# Changing a minibinder against Winogradskyella LolA

An arginine on a loop of the target was the most distinctive residue of this site, with a long stretch of the starting binder's second helix running past it. The target was the outer membrane lipoprotein carrier protein LolA from Winogradskyella, possibly a single domain of it. The binder was a 64-residue minibinder with two helices joined by a loop.

Target sequence: MKIKLLLVLMCISQFVFSQTKNEKEERISESEFPEAAIEVIKSLPDDCKRLKFYKETDGKKQSFELKFKYRRTSYSLEFSDDGIIEDLEITTKFKDLNKTINTKLKDYFTSTFTKHKIIKVQEQYVYRSELNAVNFINNILNNSSSEAPNFEIIAEIKSDKNRDIREFTFNSLGEFVNFRTLNPTSYEHVLY

Starting binder: RKLTEEEEEELIRLQQEFDRRPVDFFLRHFEENPDADGGDILELFEERYGPEIDELEDRIRRRP

All structures and binding outcomes here were computational predictions, and none was measured. Each step was compared with its parent, the best design up to that point.

## Step 1: D19E + E46K

With D19E + E46K, predicted affinity was far lower. In the parent, D19 on the binder's first helix formed a salt bridge with target K52, while E46 on the second helix paired with target R50 and lay against K69. The variant could not be placed reliably, so its contacts were unknown. Putting a lysine among those positive charges was a plausible cause, although the longer acid at 19 may have contributed.

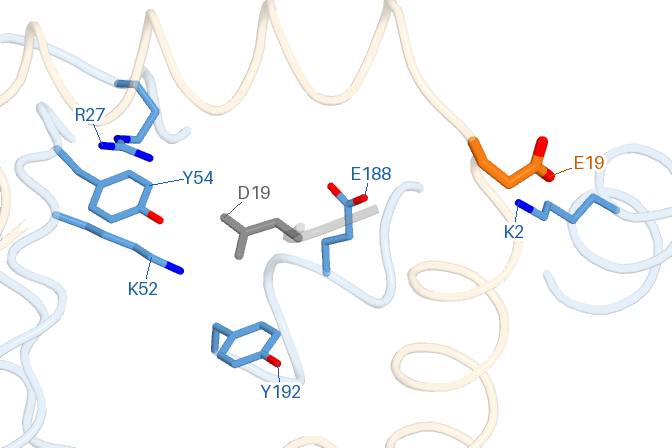
D19E overlaid on the parent's pose near target R27, K52 and Y192, with the old side chain gray, the new one orange and target residues blue. Dashes in these pictures mark polar contacts in a single prediction; the discussion ignores those that don't recur across predictions.

## Step 2: P34G + E43R + E57V

P34G + E43R + E57V gave a large fall in predicted affinity. The backbone of binder loop residue P34 had hydrogen-bonded to target K117. On the second helix, E43 had formed a salt bridge with target K93, and E57 had rested against R50. No trustworthy pose emerged. A looser loop, a reversed charge and a missing acid could each have been responsible.

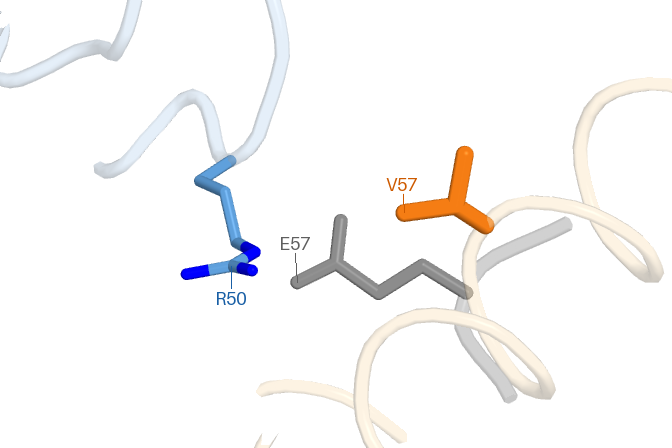
E57V overlaid on the parent's pose beside target R50.

## Step 3: A36W + G39Y + D40W

Predicted affinity was about the same after A36W + G39Y + D40W, and the parent was kept. Binder W36 retained the loop's backbone hydrogen bond to target K117. Y39 lay against target T91, T92 and K93, which glycine had hardly reached, but W40 gave up the aspartate's salt bridges to K93 and K95. Elsewhere, binder F30 gained contacts while D37 lost its own. Gains and losses may have cancelled.

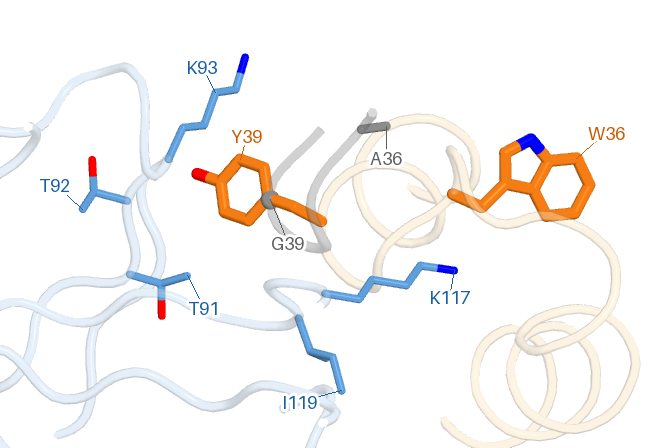
G39Y and A36W with target T91, T92, K93, K117 and I119.

## Step 4: E8D + E46W + E57D

The E8D + E46W + E57D variant had much lower predicted affinity. Binder E8 had touched target S29 and hydrogen-bonded to the backbone of E30, while binder E46 and E57 had both met target R50. The new binding mode was too uncertain to read. The aspartates preserved charge with less reach, whereas tryptophan replaced a salt-bridging acid with a bulky ring, making it a reasonable suspect.

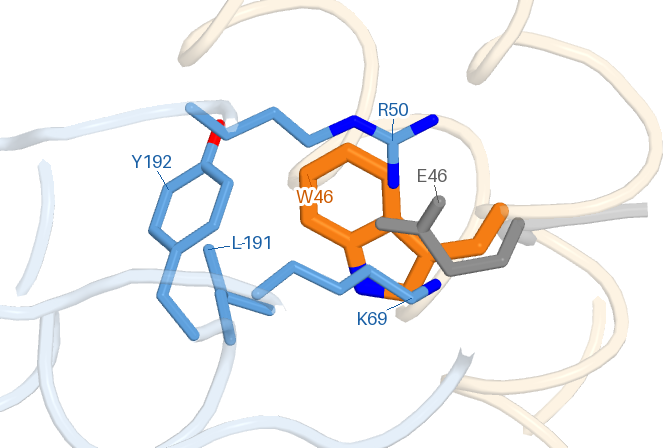
E46W among target R50, K69, L191 and Y192.

## Step 5: D37V + G50E

D37V + G50E lowered predicted affinity sharply. In the binder's loop, D37 had hydrogen-bonded to the backbone of target F94 and touched I118. Binder G50 had used its own backbone to bond with target R50. The variant had no dependable pose. Valine has no polar side chain to offer, and glutamate may have crowded a close approach that glycine allowed, despite its complementary charge.

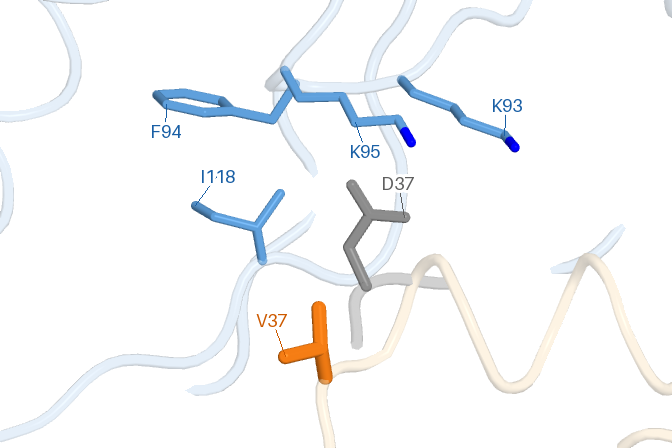
D37V near target K93, F94, K95 and I118.

## Step 6: L42V + E57N

For L42V + E57N, predicted affinity dropped far below the parent's. Binder L42 had nestled against L191 and Y192 at the target's C-terminus, and binder E57 against target R50. Again the placement was unresolved. Valine is shorter than leucine and less suited to a helix, while asparagine lacks glutamate's charge, so either change could have mattered.

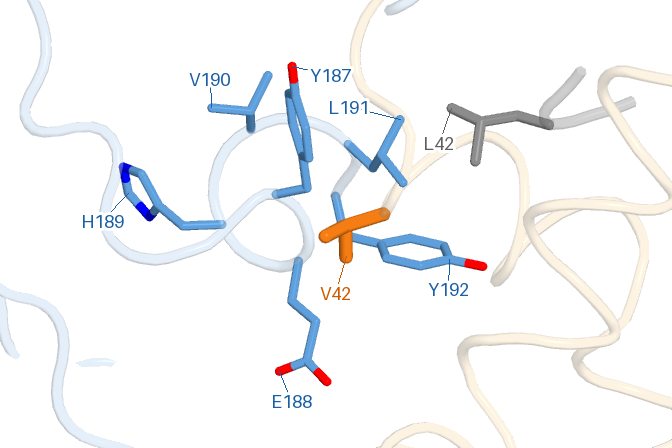
L42V overlaid on the parent's pose beside target residues Y187 to Y192.

## Step 7: A36Q + G50Q

A36Q + G50Q produced a much lower predicted affinity. Binder Q36 lost the backbone hydrogen bond to target K117, and Q50 only grazed target R50, to which glycine had been bonded. The binder also lost D37's contacts and the backbone bond from G38 to target I119. Both replacements of G50 had now accompanied large losses, suggesting little room there, though neither was tested alone.

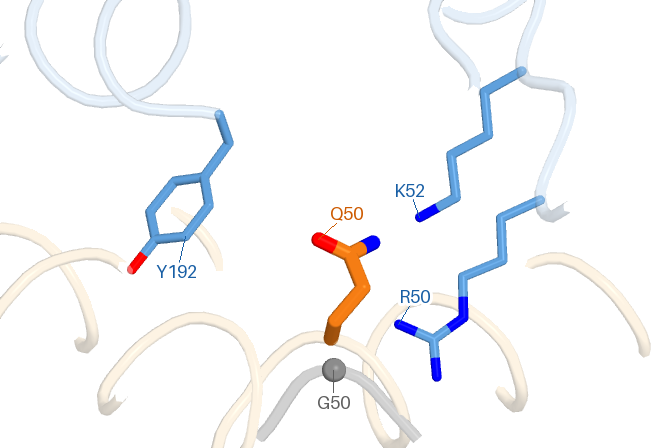
G50Q near target R50, K52 and Y192, with the parent overlaid on the variant's pose.

## Step 8: E8Y + I12R + A36V

Under E8Y + I12R + A36V, predicted affinity was far lower. The binder shifted, and neither Y8 nor R12 kept the earlier contacts with target S29, E30 and R27. Binder Q15 lost its hydrogen bonds to target R27 and L51, and V36 merely brushed target I118 instead of bonding to K117. An arginine placed opposite R27 may have pushed the first helix away.

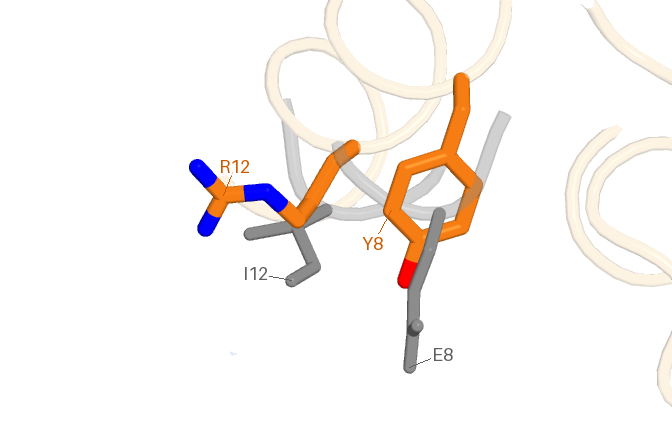
E8Y and I12R, with the parent overlaid on the variant's pose and no target residue near enough to draw.

## Step 9: P22Y + G39Q

With P22Y + G39Q, predicted affinity was far higher, and this variant became the parent. In the binder's first helix, P22 had scarcely reached target Y192, whereas Y22 packed against both L191 and Y192. The ring probably supplied useful nonpolar surface, and removing proline may have steadied the helix. Binder Q39 leaned on target K93. Binder F30 gained contacts with target K117 and E156, and E46 bonded to Y192, although E8, A36 and D37 lost hydrogen bonds.

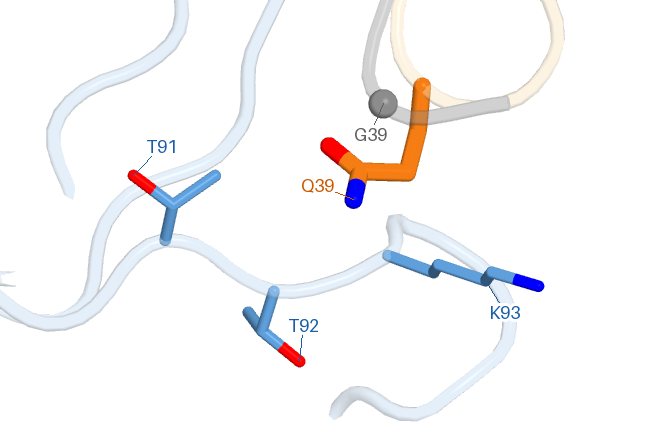
G39Q beside target T91, T92 and K93.

## Step 10: D24N + F30W + E31Q

D24N + F30W + E31Q left predicted affinity essentially unchanged and was not carried forward. Binder positions 24 and 31 had no lasting target contact before or after. W30 preserved phenylalanine's backbone bond to target K117 and its packing against K117, I119 and E156, and added a hydrogen bond to E156. That surface appeared to accept either aromatic ring, with no evident reward for the extra bond.

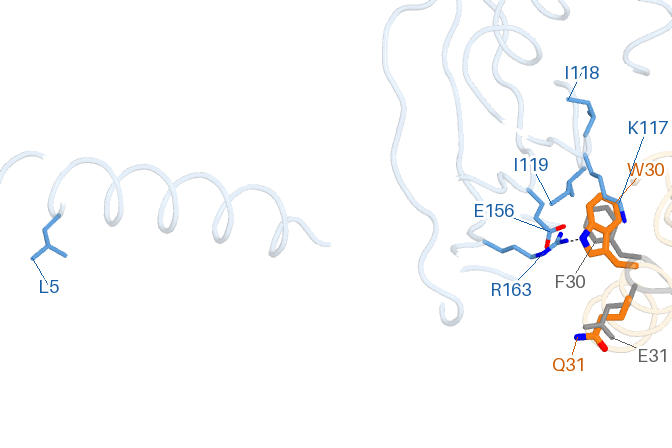
F30W and E31Q with target L5, K117, I118, I119, E156 and R163.

## Step 11: E5P + Q39G + E55A

Predicted affinity was higher with E5P + Q39G + E55A, which became the new parent. Binder positions 5 and 55 made no stable target contact in either form, and restoring G39 gave up the packing on target K93. These contacts did not explain the gain. Elsewhere, binder D19 and V23 settled against target Y192, with V23 also meeting L191. Binder L42 and F45 left Y192, and D19 lost a salt bridge to target R27. Since Q39 proved dispensable, Y22 was the likelier source of the gain in step 9.

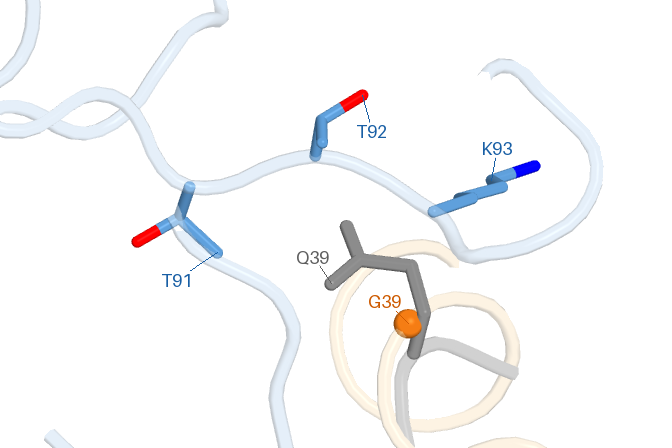
Q39G beside target T91, T92 and K93.

## Step 12: Q15E + A36V + I53F

Q15E + A36V + I53F reduced predicted affinity. Binder Q15 had hydrogen-bonded to target R27 and the backbone of L51. E15 formed a salt bridge with R27 but lost the backbone bond, plausibly because a carboxylate cannot donate a hydrogen bond as an amide can. V36 stayed marginal, and F53 lay on target R50 as isoleucine had. Binder E8 and I12 also lost their contacts, suggesting a less well seated first helix.

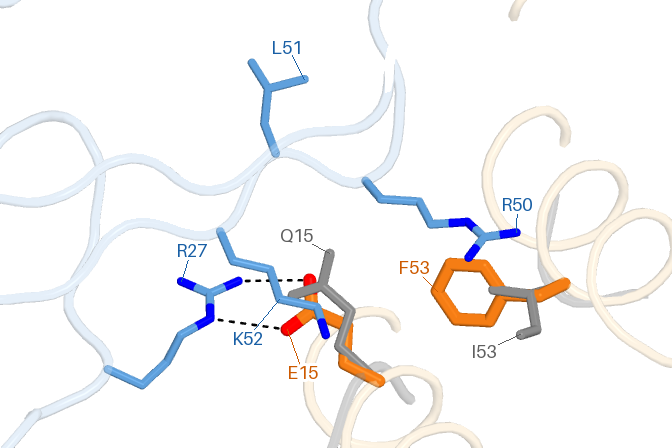
Q15E and I53F with target R27, R50, L51 and K52.

## Step 13: E8D + V23L

After E8D + V23L, predicted affinity hardly moved, so the parent stood. Binder D8 only skimmed target S29, and L23 touched target L191 and Y192 more lightly than valine had. A new hydrogen bond from the backbone of binder D19 to Y192 may have compensated. The tolerance of D8 here hinted that the other changes mattered more in step 4, although the parent differed.

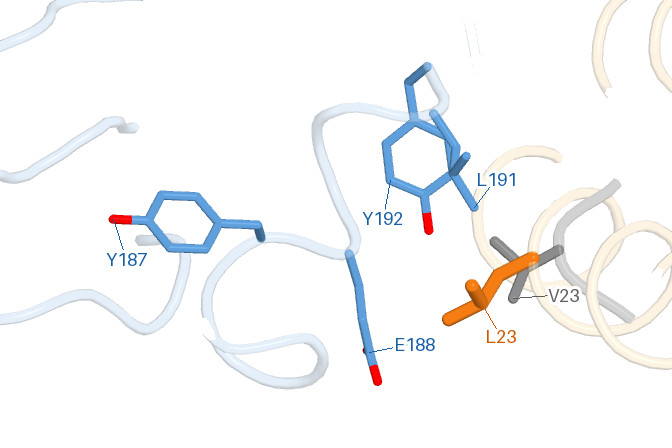
V23L beside target Y187, E188, L191 and Y192.

## Step 14: L42H + R61E

L42H + R61E made no clear difference to predicted affinity and was set aside. Binder L42 had by now only faint contact with target S74 and T91, and H42 was similarly peripheral, near K69 and S74. E61 lost the arginine's slight touch on target L51. Position 42 may have become more tolerant once it no longer packed against the target's C-terminus.

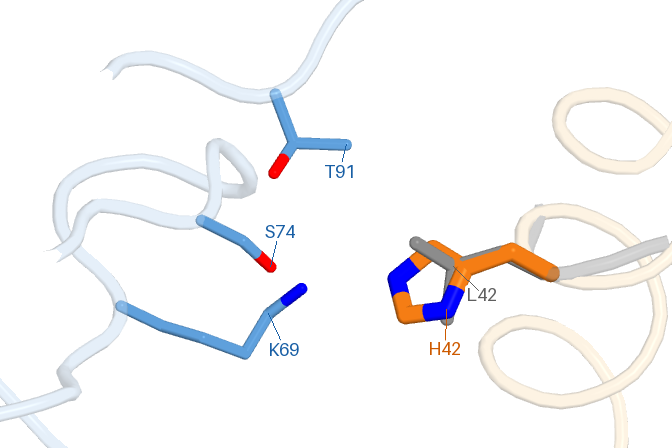
L42H near target K69, S74 and T91.

## Step 15: F30L + E31R + G39R

The F30L + E31R + G39R variant had lower predicted affinity. Binder L30 still touched target K117 but lost the backbone bond to it and the packing on I119 and E156. R31 gave up glutamate's contacts with target K2 and I3, and R39 found no steady partner. Binder V23 also came away from target L191 and Y192. Leucine probably covered less surface than an aromatic ring, and the arginines may have been unwelcome near target lysines.

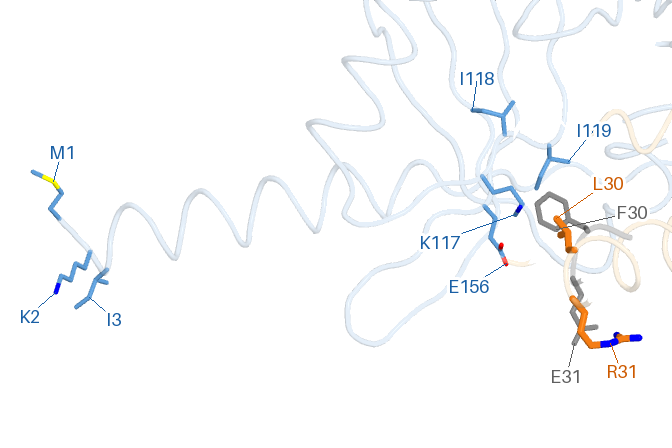
F30L and E31R with target K2, I3, K117, I119 and E156.

## Step 16: N33Y + E46Y

With N33Y + E46Y, predicted affinity fell. Binder Y33 lost the loop's backbone hydrogen bond to target K117. Y46 rested on target R50 but could not replace glutamate's salt bridges to R50 and K69, and binder G50 lost its bond to R50. Renewed contacts from binder D37 did not make up the difference. Lysine, tryptophan and tyrosine at 46 had all accompanied losses, consistent with a need for negative charge, though each came with other changes.

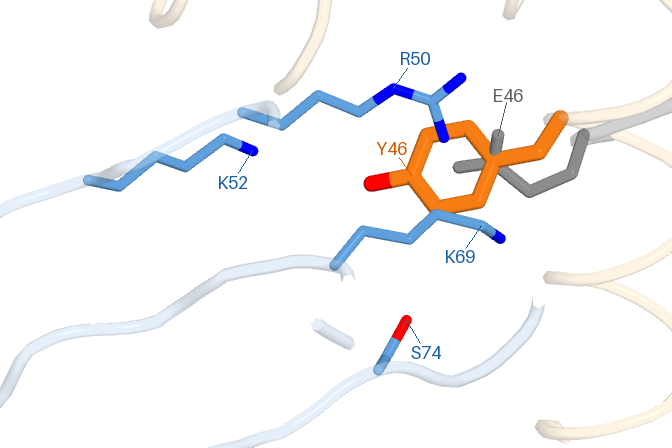
E46Y among target R50, K52, K69 and S74.

## The final design

The best design came from step 11 and differed from the start by E5P + P22Y + E55A. Its predicted affinity was far higher than the starting binder's, and its interface was modelled with confidence.

Final binder: RKLTPEEEEELIRLQQEFDRRYVDFFLRHFEENPDADGGDILELFEERYGPEIDALEDRIRRRP

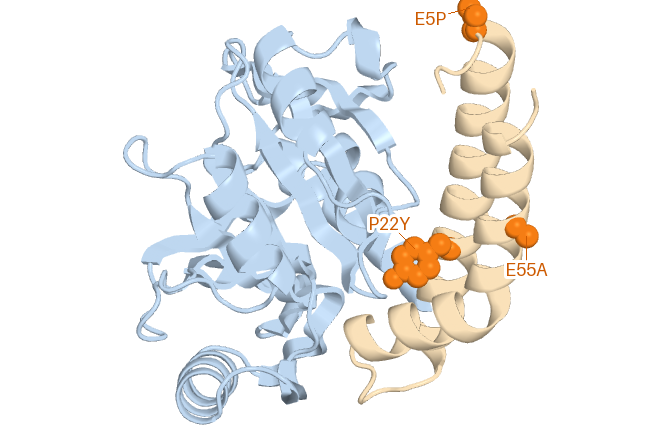
The final complex, with the target pale blue, the binder pale orange and side chains that differ from the start as orange spheres.

## What the predictions favored

Because changes came in groups, these preferences were inferences. The target's basic patch of K49, R50 and K69 favored acids at binder 46, 54 and 57, with glycine at 50 and I53 packed alongside. Binder D19 paired with target K52, and D40 and E43 with the lysines at 93 and 95, although D40 was replaceable in one combination. Near target R27, the predictions favored a nonpolar residue at binder 12 and an amide at 15.

Target L191 and Y192 suited tyrosine at binder 22, supported by V23 and F26. The surface of target K117, I119 and E156 favored an aromatic ring at binder 30, with backbone hydrogen bonds from F30, N33 and G38 holding the target's strand. The predictions argued against positive charges facing this basic site, losing the acid at 46, adding a side chain at 50, and giving up the ring at 30.